Client: The target is a type II toxin-antitoxin system RelE/ParE family toxin from Betaproteobacteria.

Target sequence: MQWKFKTYVSPTGRAEVQDEIDALEVEVSIGFQVRIRYLATTPKNDWKKPHARKLQGVKDVYEIRFKANGVEFRPLGYFGPNEGEFTILIWAYKKQDIYDPANAIKSADKRRKQIVEGKGECTDLQIDGVNFPPIEE

Starting minibinder sequence: DLEREAQEIVEDIIRKIKDKERAIEMSEKVFRVYYRVRKEAAGSGTSPEETREAFHRQVREAQEEFERRQ

In silico complex, binder last:
Amino acid sequence: MQWKFKTYVSPTGRAEVQDEIDALEVEVSIGFQVRIRYLATTPKNDWKKPHARKLQGVKDVYEIRFKANGVEFRPLGYFGPNEGEFTILIWAYKKQDIYDPANAIKSADKRRKQIVEGKGECTDLQIDGVNFPPIEE
Amino acid sequence: DLEREAQEIVEDIIRKIKDKERAIEMSEKVFRVYYRVRKEAAGSGTSPEETREAFHRQVREAQEEFERRQ
Repeated sequence: MQWKFKTYVSPTGRAEVQDEIDALEVEVSIGFQVRIRYLATTPKNDWKKPHARKLQGVKDVYEIRFKANGVEFRPLGYFGPNEGEFTILIWAYKKQDIYDPANAIKSADKRRKQIVEGKGECTDLQIDGVNFPPIEE
Repeated sequence: DLEREAQEIVEDIIRKIKDKERAIEMSEKVFRVYYRVRKEAAGSGTSPEETREAFHRQVREAQEEFERRQ
């Protein structure tokens, strides 16, 4: 079983998360891609440190964890909207143990609710214009 | 195409190497080779065939070096 990765699209149709991912420096994108490949074959119950974590105090929000170029990246997402899917809700990192953007968790929770309520959308995660990770069979 | 081949190599690495940190390290090296070879080809007008050959050669060299550092 392989998780299908998606990214949040705002109610106005802006693919803000995909745009952020497209703009990553090469080393950051490499670190992200490898962690996505690893997590794609990882059962939900095994999304734990060091590469993932379920957040406390918010419903169904997980962080993906990796370090690149001295920066601790923390993209936030949730398992949905459909079975077998994980949607990245906001691109974030930690600076001195504080999320940047500061409201990352609140924003992720809001965006998750928007998708669940049919007011927000999501689209397939792409790297270099190709769905990532590739889904076979 | 070369991107798909790189992704398939990384998928195989993650499946076969049980030590998570080593699997991540080797996978990052494969992607670094891919991006390096792609950049060099864009700058030099190297044929797709030459680019693919350079990619596979450099991946093989990286894998051999990685295994020797056990």

Consultant: Every structure and binding outcome we discuss is a computational prediction, not a measurement.

Client: The first round changes binder Gln7 to Phe. In helix 1, the glutamine hydrogen-bonds to target Arg37 and rests against Phe132 and Pro134. Does this improve predicted binding, or is it a liability?

Consultant: It's a predicted liability, so Gln7 stays. The ring still meets target Phe132 and Pro134 but cannot form the hydrogen bond to Arg37, which probably accounts for the loss.

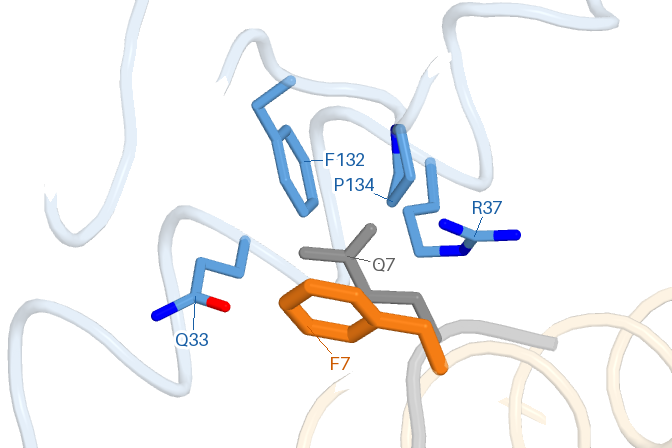
Binder Gln7 to Phe, with the old side chain gray, the new one orange, and target Gln33, Arg37, Phe132 and Pro134 blue. The close-ups each come from a single predicted structure, whose polar contacts are dashed; the text follows the consensus of the predictions, so the two can differ.

Client: Binder Asp1 to Ser alters a loop residue with no steady target contact. Is this variant a stronger binder?

Consultant: Yes, it's predicted to be stronger, and it becomes the running best. Serine makes no lasting contact either, so the interface doesn't explain the gain.

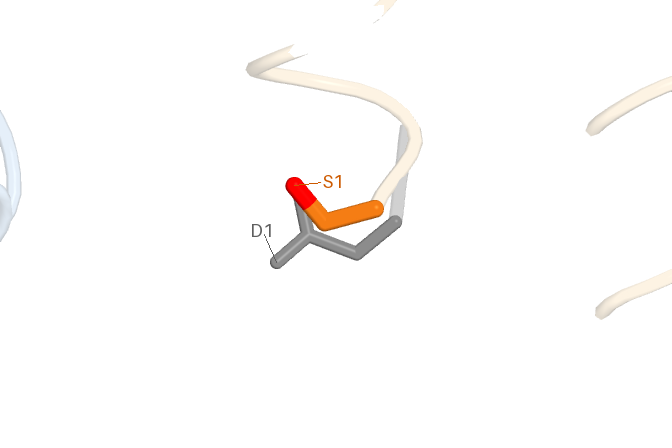
Binder Asp1 to Ser, with no target residue near enough to draw.

Client: Binder Arg38, in helix 2, forms a salt bridge with target Asp128. True or false: Arg38 to Glu weakens binding.

Consultant: True, predicted binding becomes far weaker, and Arg38 stays. The variant cannot be placed on the target with confidence. A likely cause is repulsion between the new carboxylate and target Asp128.

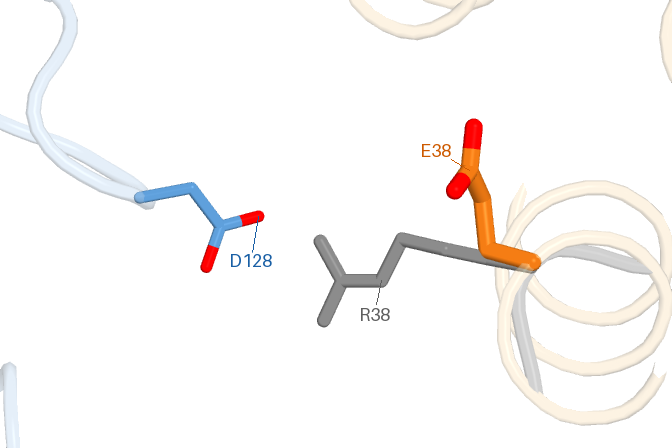
Binder Arg38 to Glu near target Asp128, with the variant laid onto the earlier design's pose.

Client: Binder Glu3, in helix 1, lies near the like charge of target Asp128. Does Glu3 to Phe help or hurt?

Consultant: It helps predicted binding and joins Ser1 in the running best. Phe3 nestles against target Ile127, Val130 and Phe132, plausibly trading repulsion for hydrophobic packing. Elsewhere, binder Tyr34 gains a hydrogen bond to target Asp128, while binder Lys20 loses one to target Tyr38.

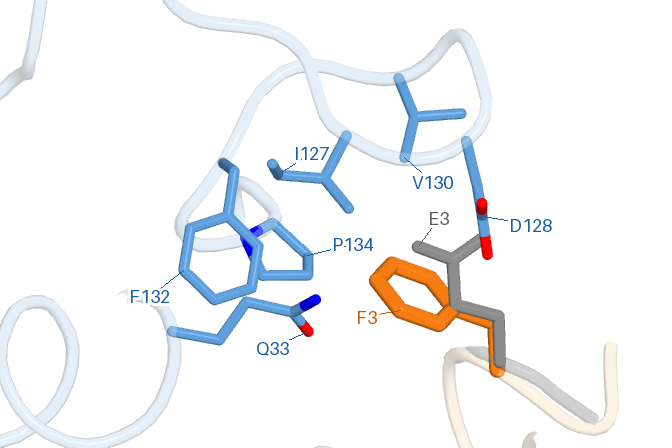
Binder Glu3 to Phe among target Gln33, Ile127, Asp128, Val130, Phe132 and Pro134.

Client: Binder Tyr35, in helix 2, lies against target Val26 and Ile30 and hydrogen-bonds to Gln33. Is the Tyr35 to Met variant a stronger binder?

Consultant: No, it's predicted to be far weaker and is set aside. Methionine reaches target Val26 and Ile30, but the bond to Gln33 disappears, as does binder Phe31's contact with that residue. A flexible hydrophobic chain seems a poor replacement for a ring bearing a hydroxyl.

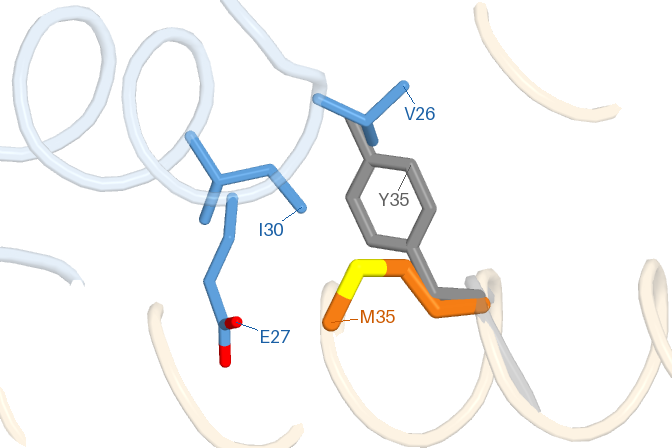
Binder Tyr35 to Met near target Val26, Glu27 and Ile30, with the old binder laid onto the new pose.

Client: Binder Glu21, in helix 2, only grazes target His51. True or false: Glu21 to Val makes a weaker binder.

Consultant: False; its predicted binding barely shifts, and the running best stands. Valine has no steady partner on the target, and there was probably little to lose.

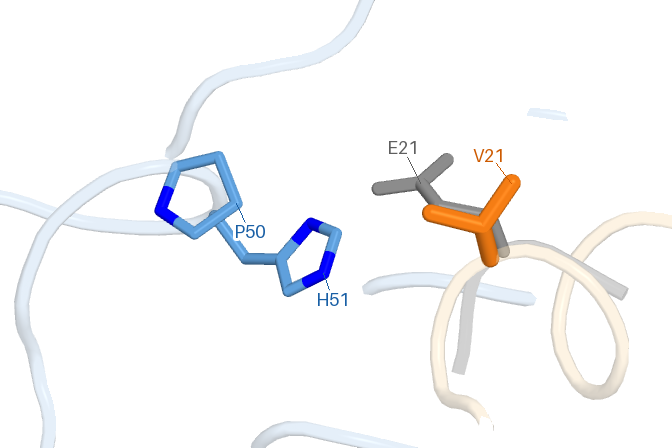
Binder Glu21 to Val beside target Pro50 and His51.

Client: Binder Glu21 to Asp shortens that same side chain at the edge of target His51 but keeps its charge. Is it an improvement or a liability?

Consultant: Neither; it's neutral in the prediction, so Glu21 remains. Aspartate makes no regular target contact, again suggesting that the brush with His51 matters little.

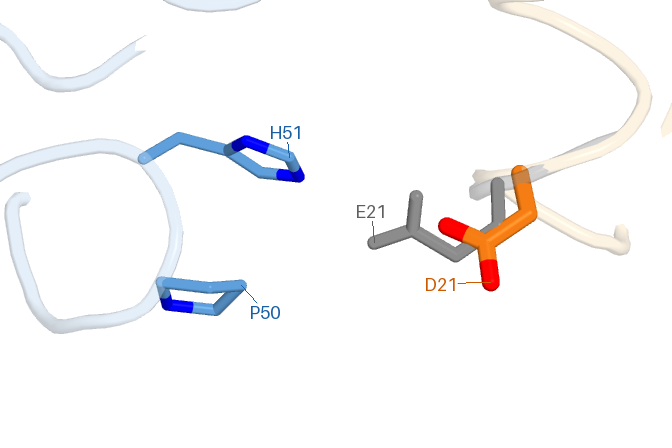
Binder Glu21 to Asp beside target Pro50 and His51.

Client: Binder Ile14, in helix 1, sits against target Arg37 and Tyr38. Does the Ile14 to Tyr variant bind more strongly?

Consultant: No, it's modelled as weaker, and Ile14 stays. Tyrosine keeps both contacts and adds a hydrogen bond to the backbone of target Val34, so the contacts don't explain the drop. Perhaps the bulky ring is awkward to accommodate.

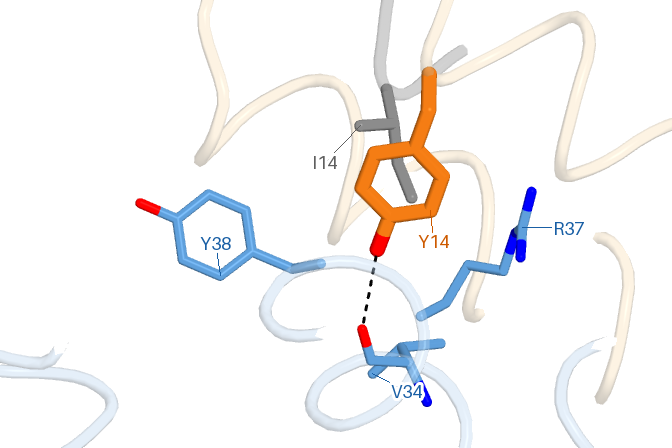
Binder Ile14 to Tyr with target Val34, Arg37 and Tyr38.

Client: Back to binder Tyr35, which touches target Val26 and Ile30 and bonds to Gln33. True or false: Tyr35 to Leu weakens binding.

Consultant: True, it's computed to be far weaker and isn't kept. Leucine retains the hydrophobic contacts without the hydrogen bond. The pose also shifts, with binder Phe3 leaving target Phe132 and binder Gln7 leaving target Pro134. The tyrosine may therefore help position the whole binder.

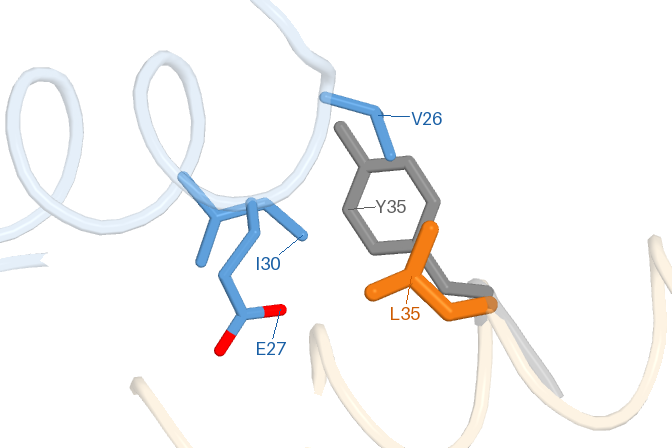
Binder Tyr35 to Leu near target Val26, Glu27 and Ile30, with the old binder laid onto the new pose.

Client: Binder Tyr35 to Phe removes only the hydroxyl that bonds to target Gln33. Does that improve binding, or is it a liability?

Consultant: It's a predicted liability, though a smaller one than methionine or leucine, and Tyr35 stays. Phenylalanine lies against target Val26, Ile30 and Gln33 with no hydrogen bond. Together, these substitutions suggest that both ring and hydroxyl contribute.

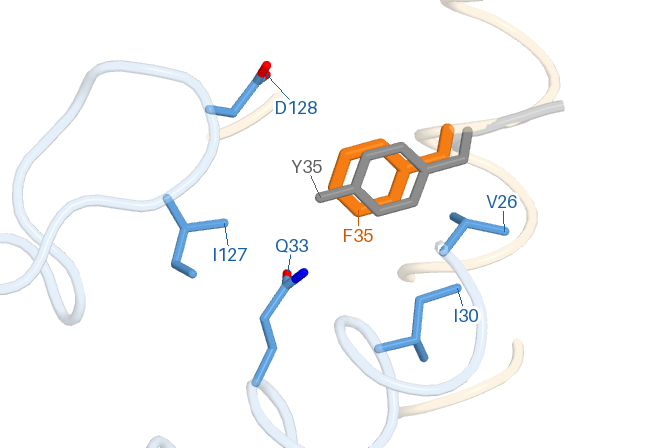
Binder Tyr35 to Phe with target Val26, Ile30, Gln33, Ile127 and Asp128.

Client: Binder Glu21 to Phe puts a large ring where the glutamate skims target His51. Is this variant stronger?

Consultant: No, it's expected to bind about as well, leaving the running best unchanged. The ring reaches target Pro50, but that contact apparently adds little.

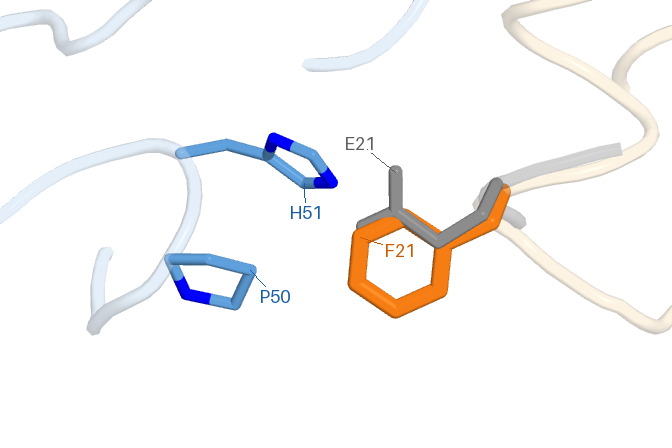
Binder Glu21 to Phe beside target Pro50 and His51.

Client: Binder Arg38 to Asn replaces the salt-bridge partner of target Asp128 with a neutral side chain. True or false: binding weakens.

Consultant: False; predicted binding hardly moves, and Arg38 is retained. Asparagine has no steady target contact, while binder Phe3 now touches target Asp128. The bridge looks dispensable, so glutamate's large penalty probably comes from its negative charge.

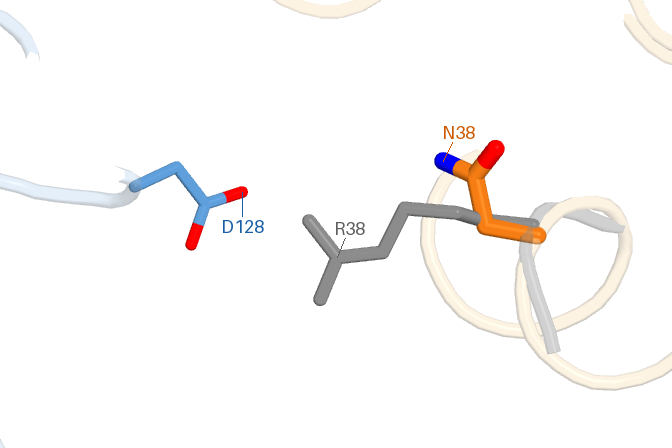
Binder Arg38 to Asn near target Asp128.

Client: Binder Ile14 to Thr puts a smaller, polar residue where isoleucine meets target Arg37 and Tyr38. Is that a gain or a liability?

Consultant: It's a liability in the prediction, so Ile14 stays. Threonine loses both contacts, and binder Glu11 loses its salt bridge to target Arg37. Binder Gln7 and Val10 pick up contacts with that arginine, but these seemingly cannot replace isoleucine's hydrophobic bulk.

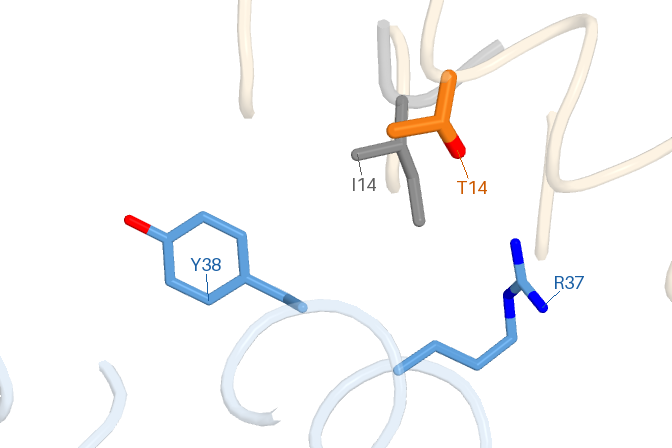
Binder Ile14 to Thr with target Arg37 and Tyr38.

Client: Binder Lys20, early in helix 2, leans on target Tyr38. Is the Lys20 to Pro variant a stronger binder?

Consultant: Yes, it's predicted to be stronger, and Pro20 joins Ser1 and Phe3 in the running best. Proline also rests on target Tyr38. Its rigid ring often suits aromatic partners and the beginnings of helices, so it may offer a better-organized version of the same contact.

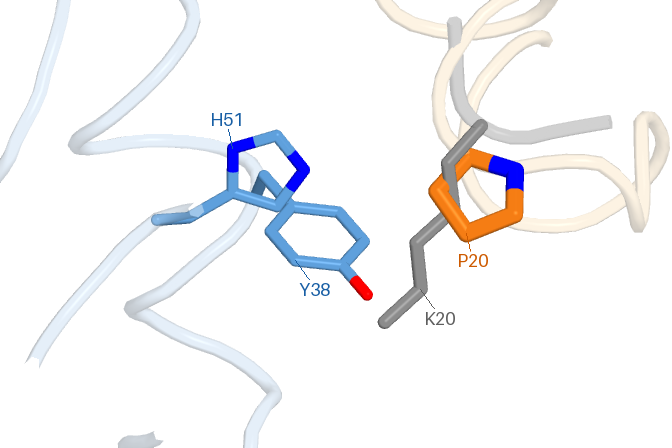
Binder Lys20 to Pro with target Tyr38 and His51.

Client: Binder Ile14 to Val trims one carbon from the side chain touching target Arg37 and Tyr38. True or false: this weakens binding.

Consultant: True, modelled binding becomes far weaker, and Ile14 remains. Valine keeps target Tyr38 but no longer reaches Arg37. With tyrosine and threonine also unfavorable, the site seems to need isoleucine's particular size and shape, though the contacts don't explain why valine costs so much.

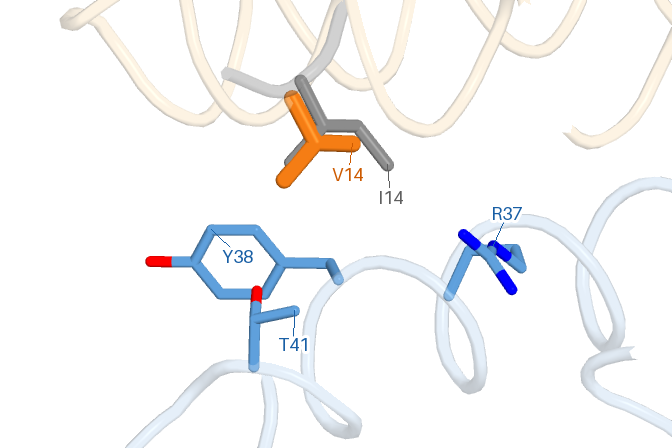
Binder Ile14 to Val with target Arg37, Tyr38 and Thr41.

Client: Binder Glu11, in helix 1, forms a salt bridge with target Arg37 but also sits near target Glu136. Does Glu11 to Asp improve binding, or is it a liability?

Consultant: It improves predicted binding and enters the running best. The shorter acid keeps the bridge and is no longer close to target Glu136, which likely eases repulsion. Binder Phe31 also gains contact with target Arg37, and binder Tyr35 replaces binder Tyr34 in hydrogen-bonding to target Asp128.

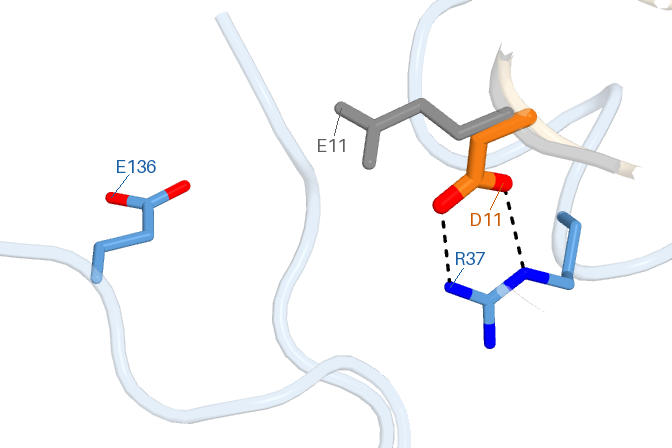
Binder Glu11 to Asp with target Arg37 and Glu136.

Client: Binder Phe31, in helix 2, contacts target Ile30, Gln33, Val34 and Arg37. Is the Phe31 to Leu variant stronger?

Consultant: No, it's predicted to bind about as well, and Phe31 stays. Leucine holds only target Ile30 and Gln33. Binder Gln7 gains a hydrogen bond to target Gln33 and contact with Pro134, which may compensate.

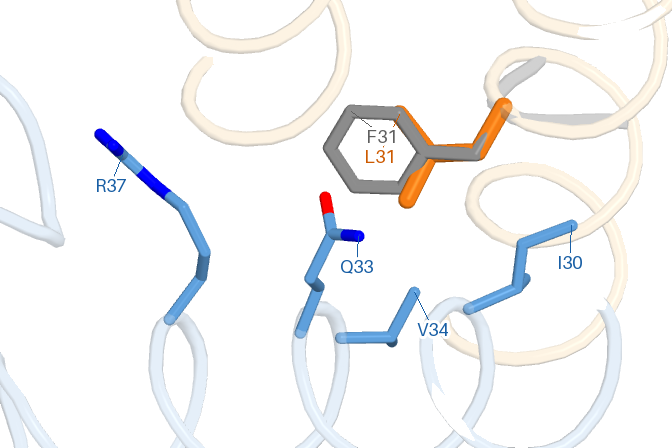
Binder Phe31 to Leu with target Ile30, Gln33, Val34 and Arg37.

Client: Binder Val10, in helix 1, makes only glancing contact with target Arg37. True or false: Val10 to Ile makes a weaker binder.

Consultant: True, it's predicted to be far weaker, so Val10 stays. Isoleucine's own contact is just as faint. However, binder Phe31 loses target Arg37, and binder Tyr35 loses its bond to target Asp128, so the extra bulk may act indirectly by disturbing its neighbors.

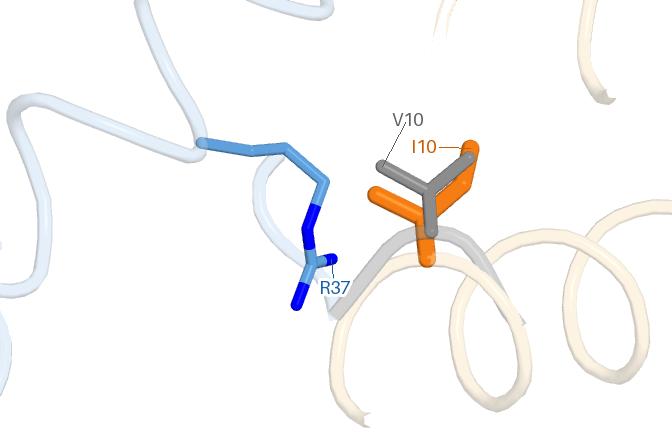
Binder Val10 to Ile near target Arg37.

Client: Binder Ser27, in helix 2, sits against target Val34. Does Ser27 to Val help binding or hinder it?

Consultant: It greatly hinders predicted binding, and Ser27 is kept. Valine still touches target Val34, but binder Glu28 loses its contact with target Ile30 and its salt bridge to Arg35, and binder Ile14 parts from target Tyr38. The branched side chain may be too large for this spot.

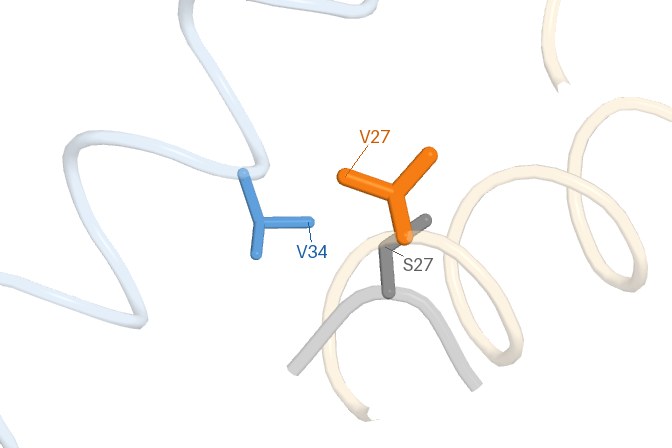
Binder Ser27 to Val against target Val34.

Client: Which design comes out best overall?

Consultant: The one combining Asp1 to Ser, Glu3 to Phe, Lys20 to Pro and Glu11 to Asp. It's predicted to bind far better than the starting design, and its interface is modelled with confidence.

Final sequence: SLFREAQEIVDDIIRKIKDPERAIEMSEKVFRVYYRVRKEAAGSGTSPEETREAFHRQVREAQEEFERRQ

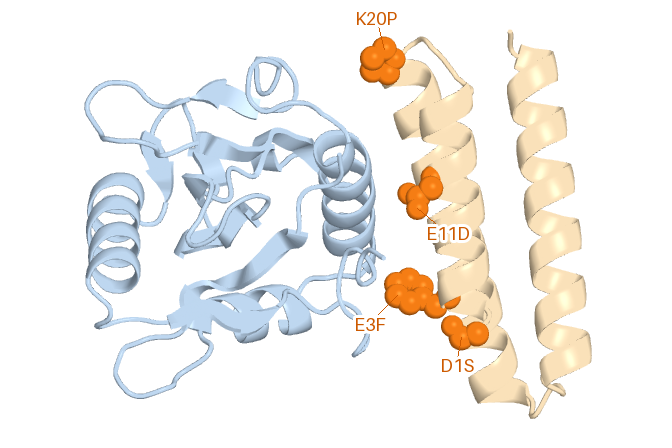
The whole final complex, with the target pale blue, the binder pale orange and the side chains that differ from the start as orange spheres.

Client: So what does this target want from a binder?

Consultant: The predictions favor two binder helices covering the target's helical face from Val26 to Tyr38 and the loop around Asp128. Binder position 35 prefers tyrosine, with its ring on target Val26 and Ile30 and its hydroxyl bonding to Gln33 and Asp128. Position 14 prefers isoleucine against target Arg37 and Tyr38. Phenylalanine at 3 suits the target's hydrophobic Ile127 and Val130, proline at 20 suits target Tyr38, and aspartate at 11 pairs with target Arg37 while staying clear of Glu136. Serine at 1 is also favored, for no evident reason.

Binder position 21 tolerates varied side chains, 31 accepts leucine as well as phenylalanine, and 38 can be arginine or asparagine. The predictions argue against acids at binder positions 3 and 38 near target Asp128, against replacing binder Gln7 with phenylalanine, and against resizing Ile14 or enlarging Val10 or Ser27, where even a small change in bulk can be very costly.